User: The target is a UPF0033 domain-containing protein from Oceanospirillaceae. Its site mixes charged side chains, hydrophobic ones and exposed backbone, so a binder must cover greasy patches while replacing the water around polar groups. How can a nanobody do both?

The target sequence: MTSSLCHHPSPGLYSSPKTHKASVVSVQQEDKILDMTGVACPMPLLKTKLTLKGLDAGQILKVIATDSGSWRDIPKFVGNSSHRLVEQREDAGEYLFWIERGEG

The starting nanobody: QVQLVESGGGLVRTGGSLRLSCAASGSGASISLAKWYRQAPGLQREWIATITFTGRTKYASSVEGRFTGSRENEETVYLYLNNLEPEDTAVYYCEVFIQAEGRSYWGQGTQVTVSS

Expert: It has to match each side chain's shape and polarity to its surroundings. Structures here are computed rather than measured, and each effect on binding reflects how a structure prediction model rates the interface. Numbering runs sequentially along each chain, without an antibody scheme. Every swap is in the nanobody, and each candidate is compared with the parent sequence, the best design up to that point.

User: The first candidate is T54N in CDR2. The threonine lies against target E100, hydrogen-bonding to it through both backbone and side chain. What happens?

Expert: Predicted binding is reduced, so T54 stays. The candidate has no reliable pose, which leaves the cause uncertain. Asparagine can hydrogen-bond too, but perhaps covers the glutamate less well.

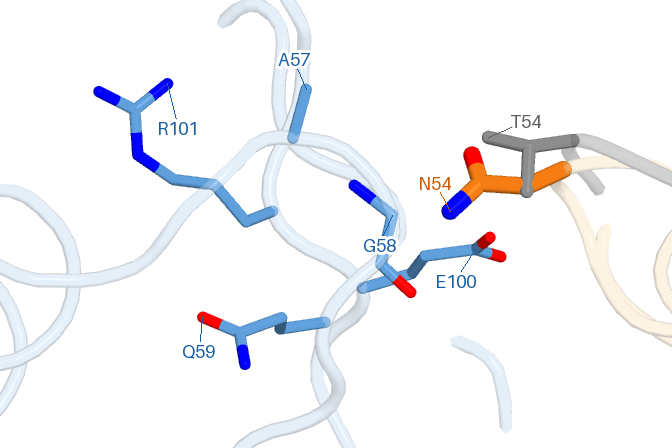
Close-up of T54N laid onto the earlier pose near target G58, E100 and R101, with the old side chain gray, the new one orange and target residues blue. Throughout, dashed lines are the polar contacts of just the one model drawn; the text follows the consensus of the predictions, so the two can differ.

User: What about Q99E in CDR3? The glutamine rests on target R84 and L85 and hydrogen-bonds to the L85 backbone.

Expert: This swap is predicted to weaken binding and is dropped. Its placement is uncertain, but glutamate lacks glutamine's amide hydrogens and could not donate to a backbone carbonyl.

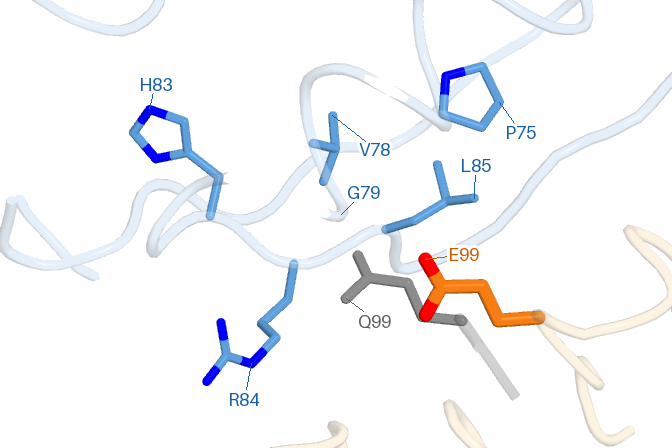
Close-up of Q99E with target H83, R84 and L85.

User: And F53W with T54H in CDR2? F53 leans on target R84, and its backbone bonds to target E100, the partner of T54.

Expert: The pair is expected to make a much stronger binder and becomes the parent sequence. W53 keeps both interactions, while H54 preserves the E100 contacts and also reaches target G58, although binder T52 loses its bond to E100. Larger rings may cover more surface while retaining the polar bonds, but this candidate cannot separate their contributions.

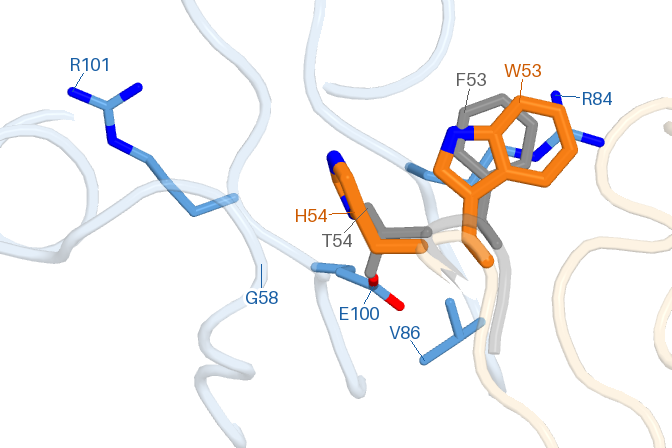
Close-up of F53W and T54H with target G58, R84 and E100.

User: In CDR1, L33 sits against target V86. How does L33M fare?

Expert: Predicted binding is improved, and M33 is carried forward. Methionine touches target Q29 as well as V86. Its long, flexible, nonpolar chain probably spans the two more easily than branched leucine.

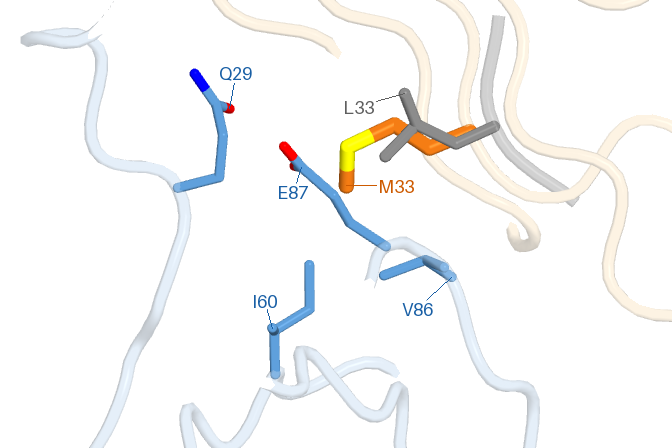
Close-up of L33M with target Q29 and V86.

User: Take I31L with M33Q, both in CDR1. I31 only grazes target R84, while M33 contacts target Q29 and V86.

Expert: The predicted effect is strongly negative, and neither is kept. L31 remains peripheral. Q33 holds V86 and hydrogen-bonds to target Q28, but both it and binder T50 lose contact with Q29. A polar amide may suit this spot poorly, though I31L could share the blame.

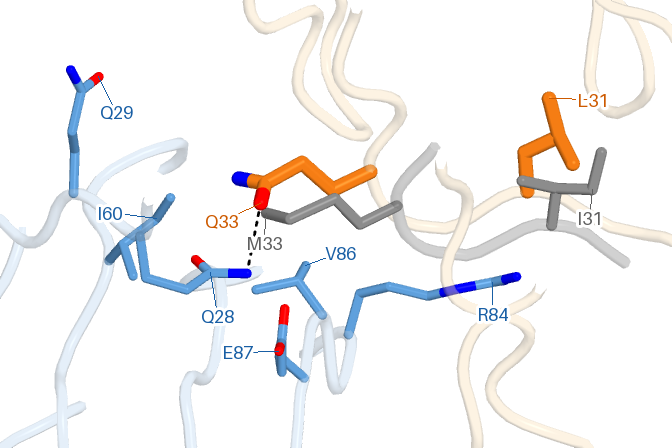
Close-up of I31L and M33Q with target Q28, Q29, R84 and V86.

User: S32 in CDR1 hydrogen-bonds to target R84 and the L85 backbone, and touches target V86. What does S32G do?

Expert: It is computed to be unfavorable, so serine stays. Glycine merely brushes R84 and V86, and binder Q99 also loses its bond to L85. New backbone bonds form at binder I31 and M33, but apparently do not make up for the missing hydroxyl.

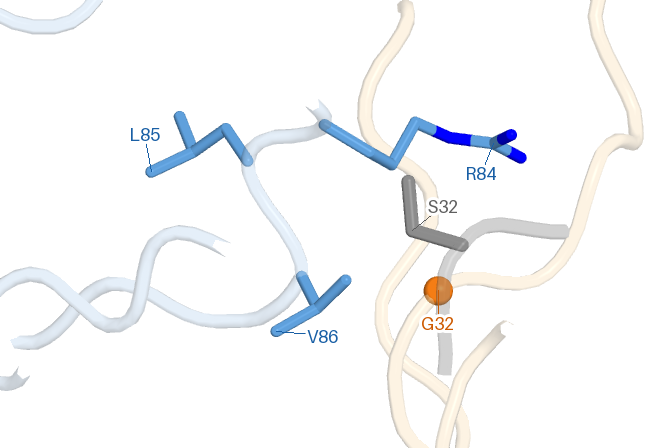
Close-up of S32G with target R84, L85 and V86.

User: Suppose that serine changes by S32N, alongside R56Y in CDR2. R56 forms a salt bridge with target D31.

Expert: This candidate is expected to be a much weaker binder and is set aside. No dependable pose emerges. Both swaps alter polar contacts, so either could be responsible.

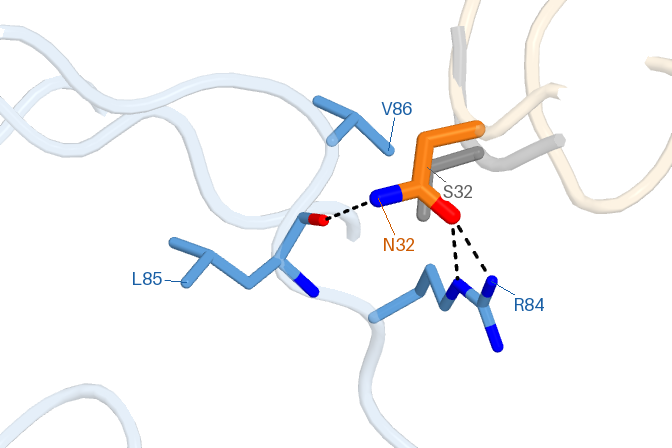
Close-up of S32N with target R84, L85 and V86.

User: How about S30Y in CDR1? The serine bonds to target R84 through both its backbone and its hydroxyl.

Expert: Predicted binding is sharply reduced, and the parent sequence keeps S30. Tyrosine retains only the backbone bond, probably because its ring carries the hydroxyl too far out to meet the arginine.

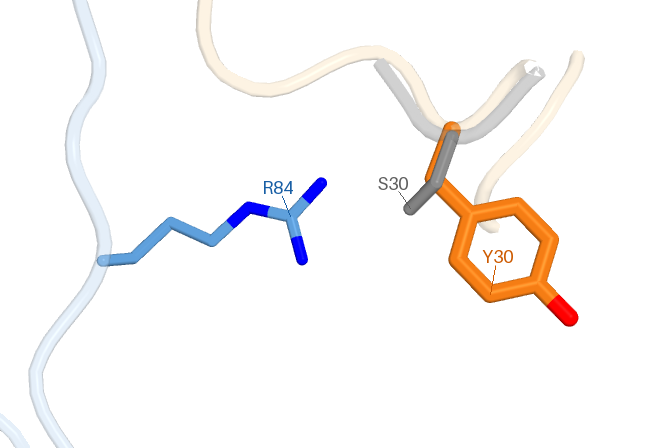
Close-up of S30Y with target R84.

User: G102 in CDR3 just skims target Q88. What comes of G102N?

Expert: The swap is predicted to weaken binding greatly and is discarded. Asparagine approaches target P75, L85 and Q88 without firm contact. It may place an unsatisfied amide beside a partly hydrophobic patch.

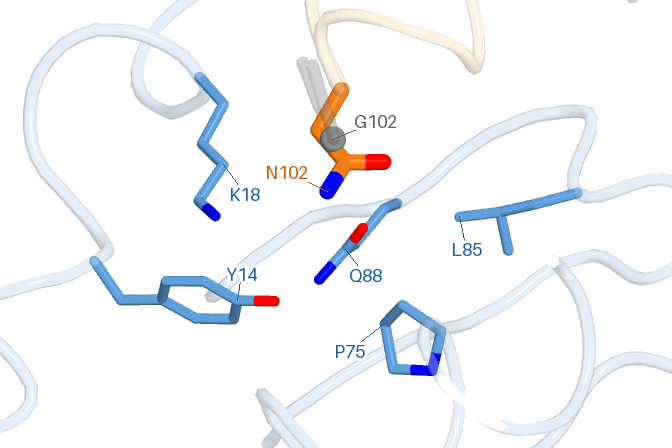
Close-up of G102N with target P75, L85 and Q88.

User: What if S30E is combined with M33V? That changes CDR1's serine at target R84 and its methionine at target Q29 and V86.

Expert: Together they are computed to be highly unfavorable, and neither is retained. Glutamate near arginine might seem attractive, but the complex cannot be modelled with confidence, so there is no evidence of a salt bridge or of which swap matters more.

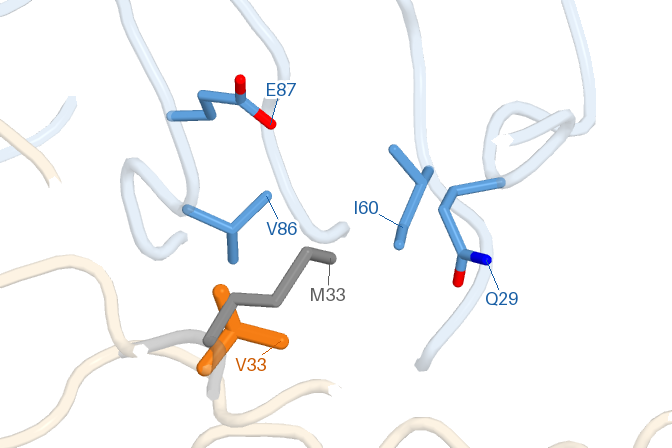
Close-up of M33V with target Q29, I60 and V86.

User: What about R56Y alone, at the CDR2 salt bridge to target D31?

Expert: The predicted effect is large and negative, so arginine stays. Tyrosine settles against target A57 and G58, the pose shifts, and binder H54 loses its G58 contact. The new packing seems a poor substitute for the charge pair.

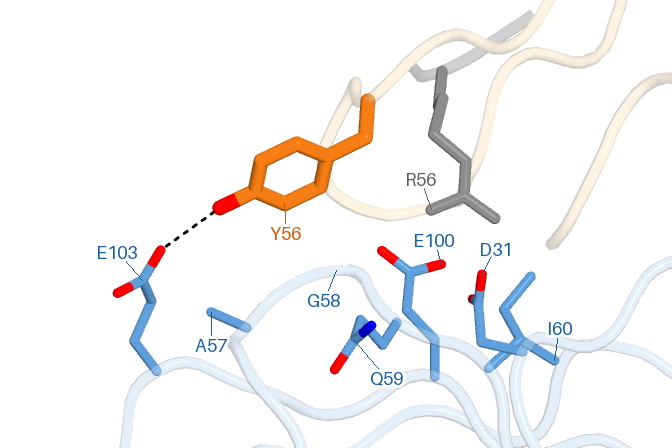
Close-up of R56Y with target D31, A57 and G58.

User: W53 in CDR2 lies against target R84, with its backbone bonded to target E100. How does W53Y compare?

Expert: It is expected to be a weaker binder, and W53 remains. Tyrosine keeps those contacts and adds a hydrogen bond to R84, and binder T52 regains its E100 bond, but H54 leaves target G58. Tryptophan's broader ring may matter more than added hydrogen bonds.

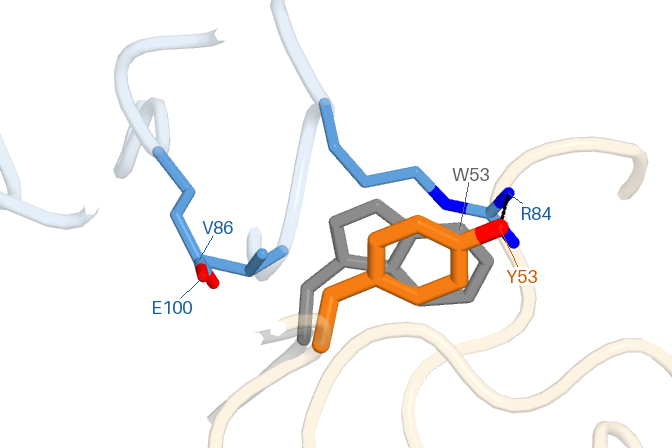
Close-up of W53Y with target R84, V86 and E100.

User: Consider I31L with S32T in CDR1. I31 is at the fringe of target R84, while S32 engages target R84, L85 and V86.

Expert: Predicted binding is greatly reduced, and both are dropped. L31 makes no lasting contact. T32 keeps the L85 backbone bond but only rests against R84, and binder S30 loses its bonds to that arginine. Threonine's extra methyl may crowd the loop, although the leucine's role is unresolved.

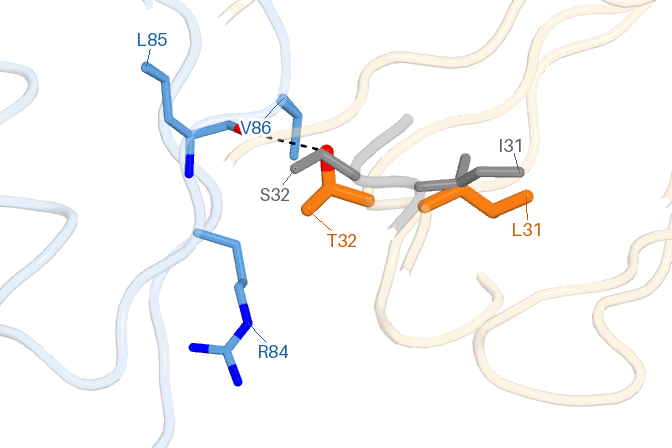
Close-up of I31L and S32T with target R84, L85 and V86.

User: T50 in CDR2 touches target Q29 and hydrogen-bonds to it. What is the call on T50L?

Expert: It is predicted to strengthen binding and joins the parent sequence. Leucine gives up the hydrogen bond and makes only light contact with target V27 and Q29. These contacts do not explain the gain.

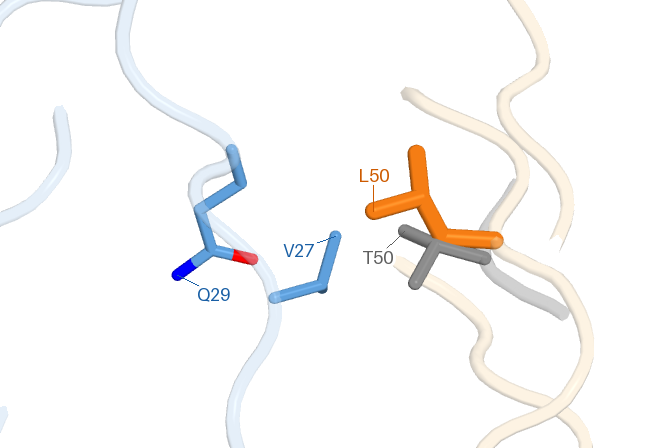
Close-up of T50L with target V27 and Q29.

User: And M33V by itself, where the CDR1 methionine spans target Q29 and V86?

Expert: That is computed to be very unfavorable, so methionine stays. Valine touches only V86, and binder S32 loses its own contact there. As with leucine, a shorter, branched chain seems unable to reach Q29.

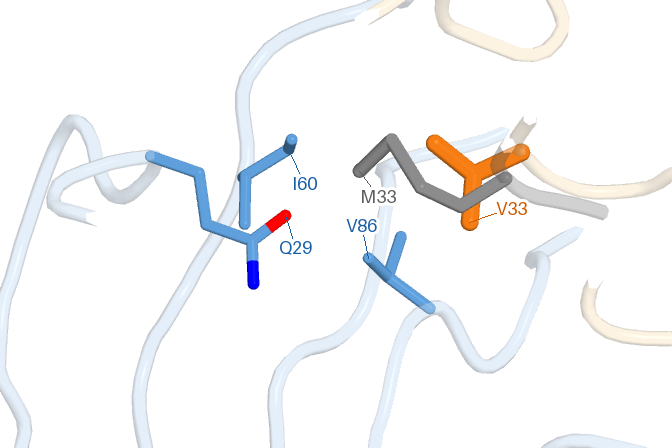
Close-up of M33V with target Q29, I60 and V86.

User: What does S32N do alone, given the CDR1 serine's bonds to target R84 and L85 and its contact with V86?

Expert: A much weaker binder is expected, and the swap is not kept. Asparagine holds the L85 bond but loses the R84 bond and the V86 contact, while binder S30, M33 and Q99 also lose interactions. Alongside glycine and threonine, this suggests that the position needs a hydroxyl with little extra bulk.

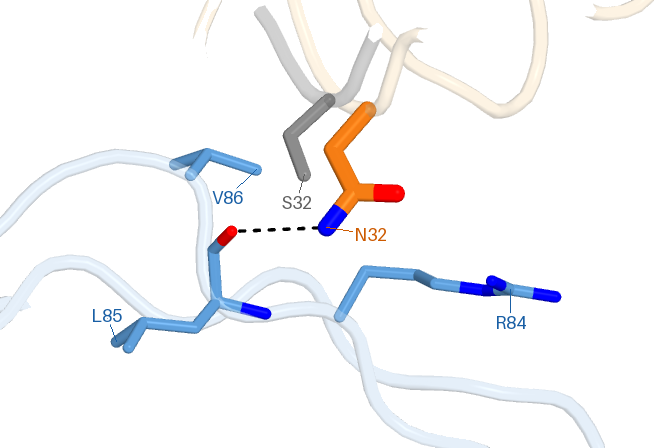
Close-up of S32N with target R84, L85 and V86.

User: How about E101R with G102L in CDR3? Binder E101 has no persistent target contact, and G102 skims target Q88.

Expert: The predicted effect is positive, and both enter the parent sequence. R101 stays uninvolved, while L102 nestles against target P75 and Q88. Nonpolar packing could explain the contrast with asparagine, but the charge reversal at 101 may contribute too.

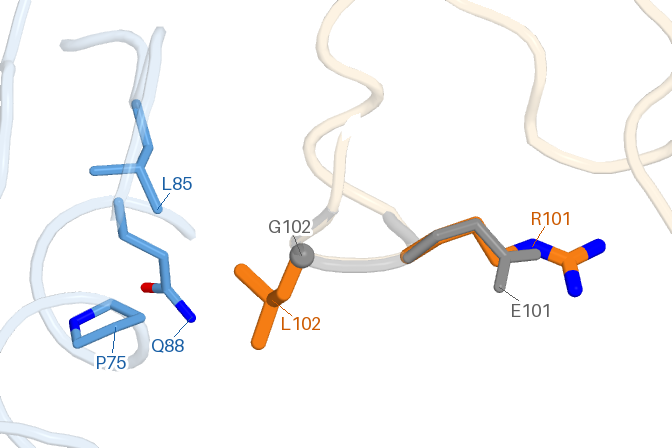
Close-up of E101R and G102L with target P75, L85 and Q88.

User: F97 in CDR3 lies along target L85, V86, E87 and Q88. What happens with F97W?

Expert: It is predicted to weaken binding markedly, so F97 stays. Tryptophan touches the same residues, but binder L102 loses contact with Q88. The bigger ring may crowd an already filled space.

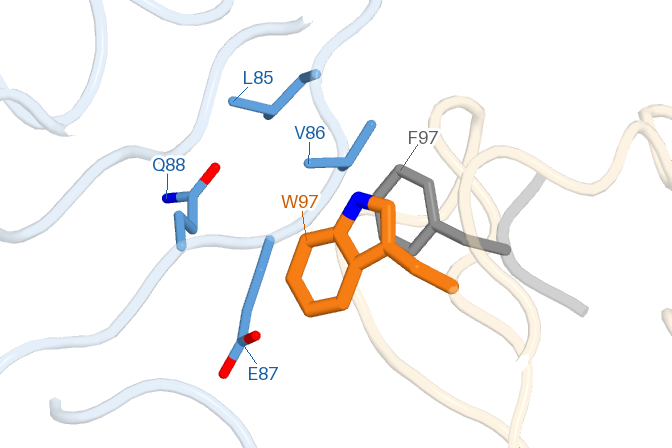
Close-up of F97W with target L85, V86, E87 and Q88.

User: Which design comes out best overall?

Expert: The one carrying L33M, T50L, F53W, T54H, E101R and G102L. It has a confidently modelled interface and is expected to be a much stronger binder than the start.

Its sequence: QVQLVESGGGLVRTGGSLRLSCAASGSGASISMAKWYRQAPGLQREWIALITWHGRTKYASSVEGRFTGSRENEETVYLYLNNLEPEDTAVYYCEVFIQARLRSYWGQGTQVTVSS

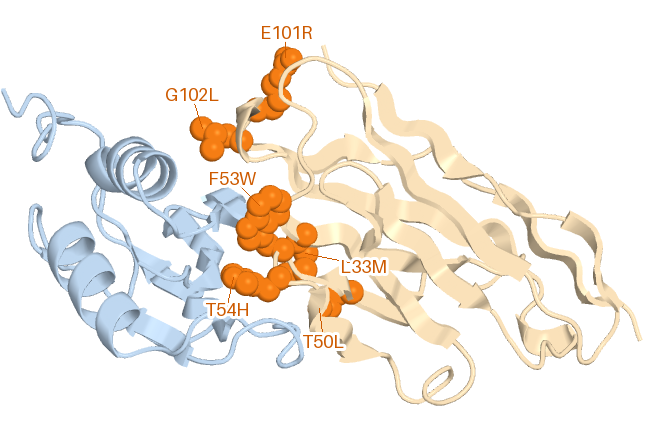
The whole final complex, with the target pale blue, the binder pale orange and side chains that differ from the start as orange spheres.

User: So what does this target want from a binder?

Expert: The predictions favor a close fit along the target strand from R84 to Q88. On the binder, that means small hydroxyls at S30 and S32, a neutral amide at Q99 for the backbone bond, a broad W53 ring against the arginine and the more compact F97 ring along the strand. A long, nonpolar M33 links target V86 to Q29.

Around that core, binder T52, H54 and the W53 backbone hydrogen-bond to target E100, while R56 and K35 supply positive charges for target D31 and E87. Leucine is favored at binder position 50 for unclear reasons, and at 102, near target P75, when paired with R101.

The predictions argue against enlarging the serines or F97, removing the S32 hydroxyl, shortening M33, giving up the R56 salt bridge, or placing glutamate at binder position 99 or asparagine at 54 or 102.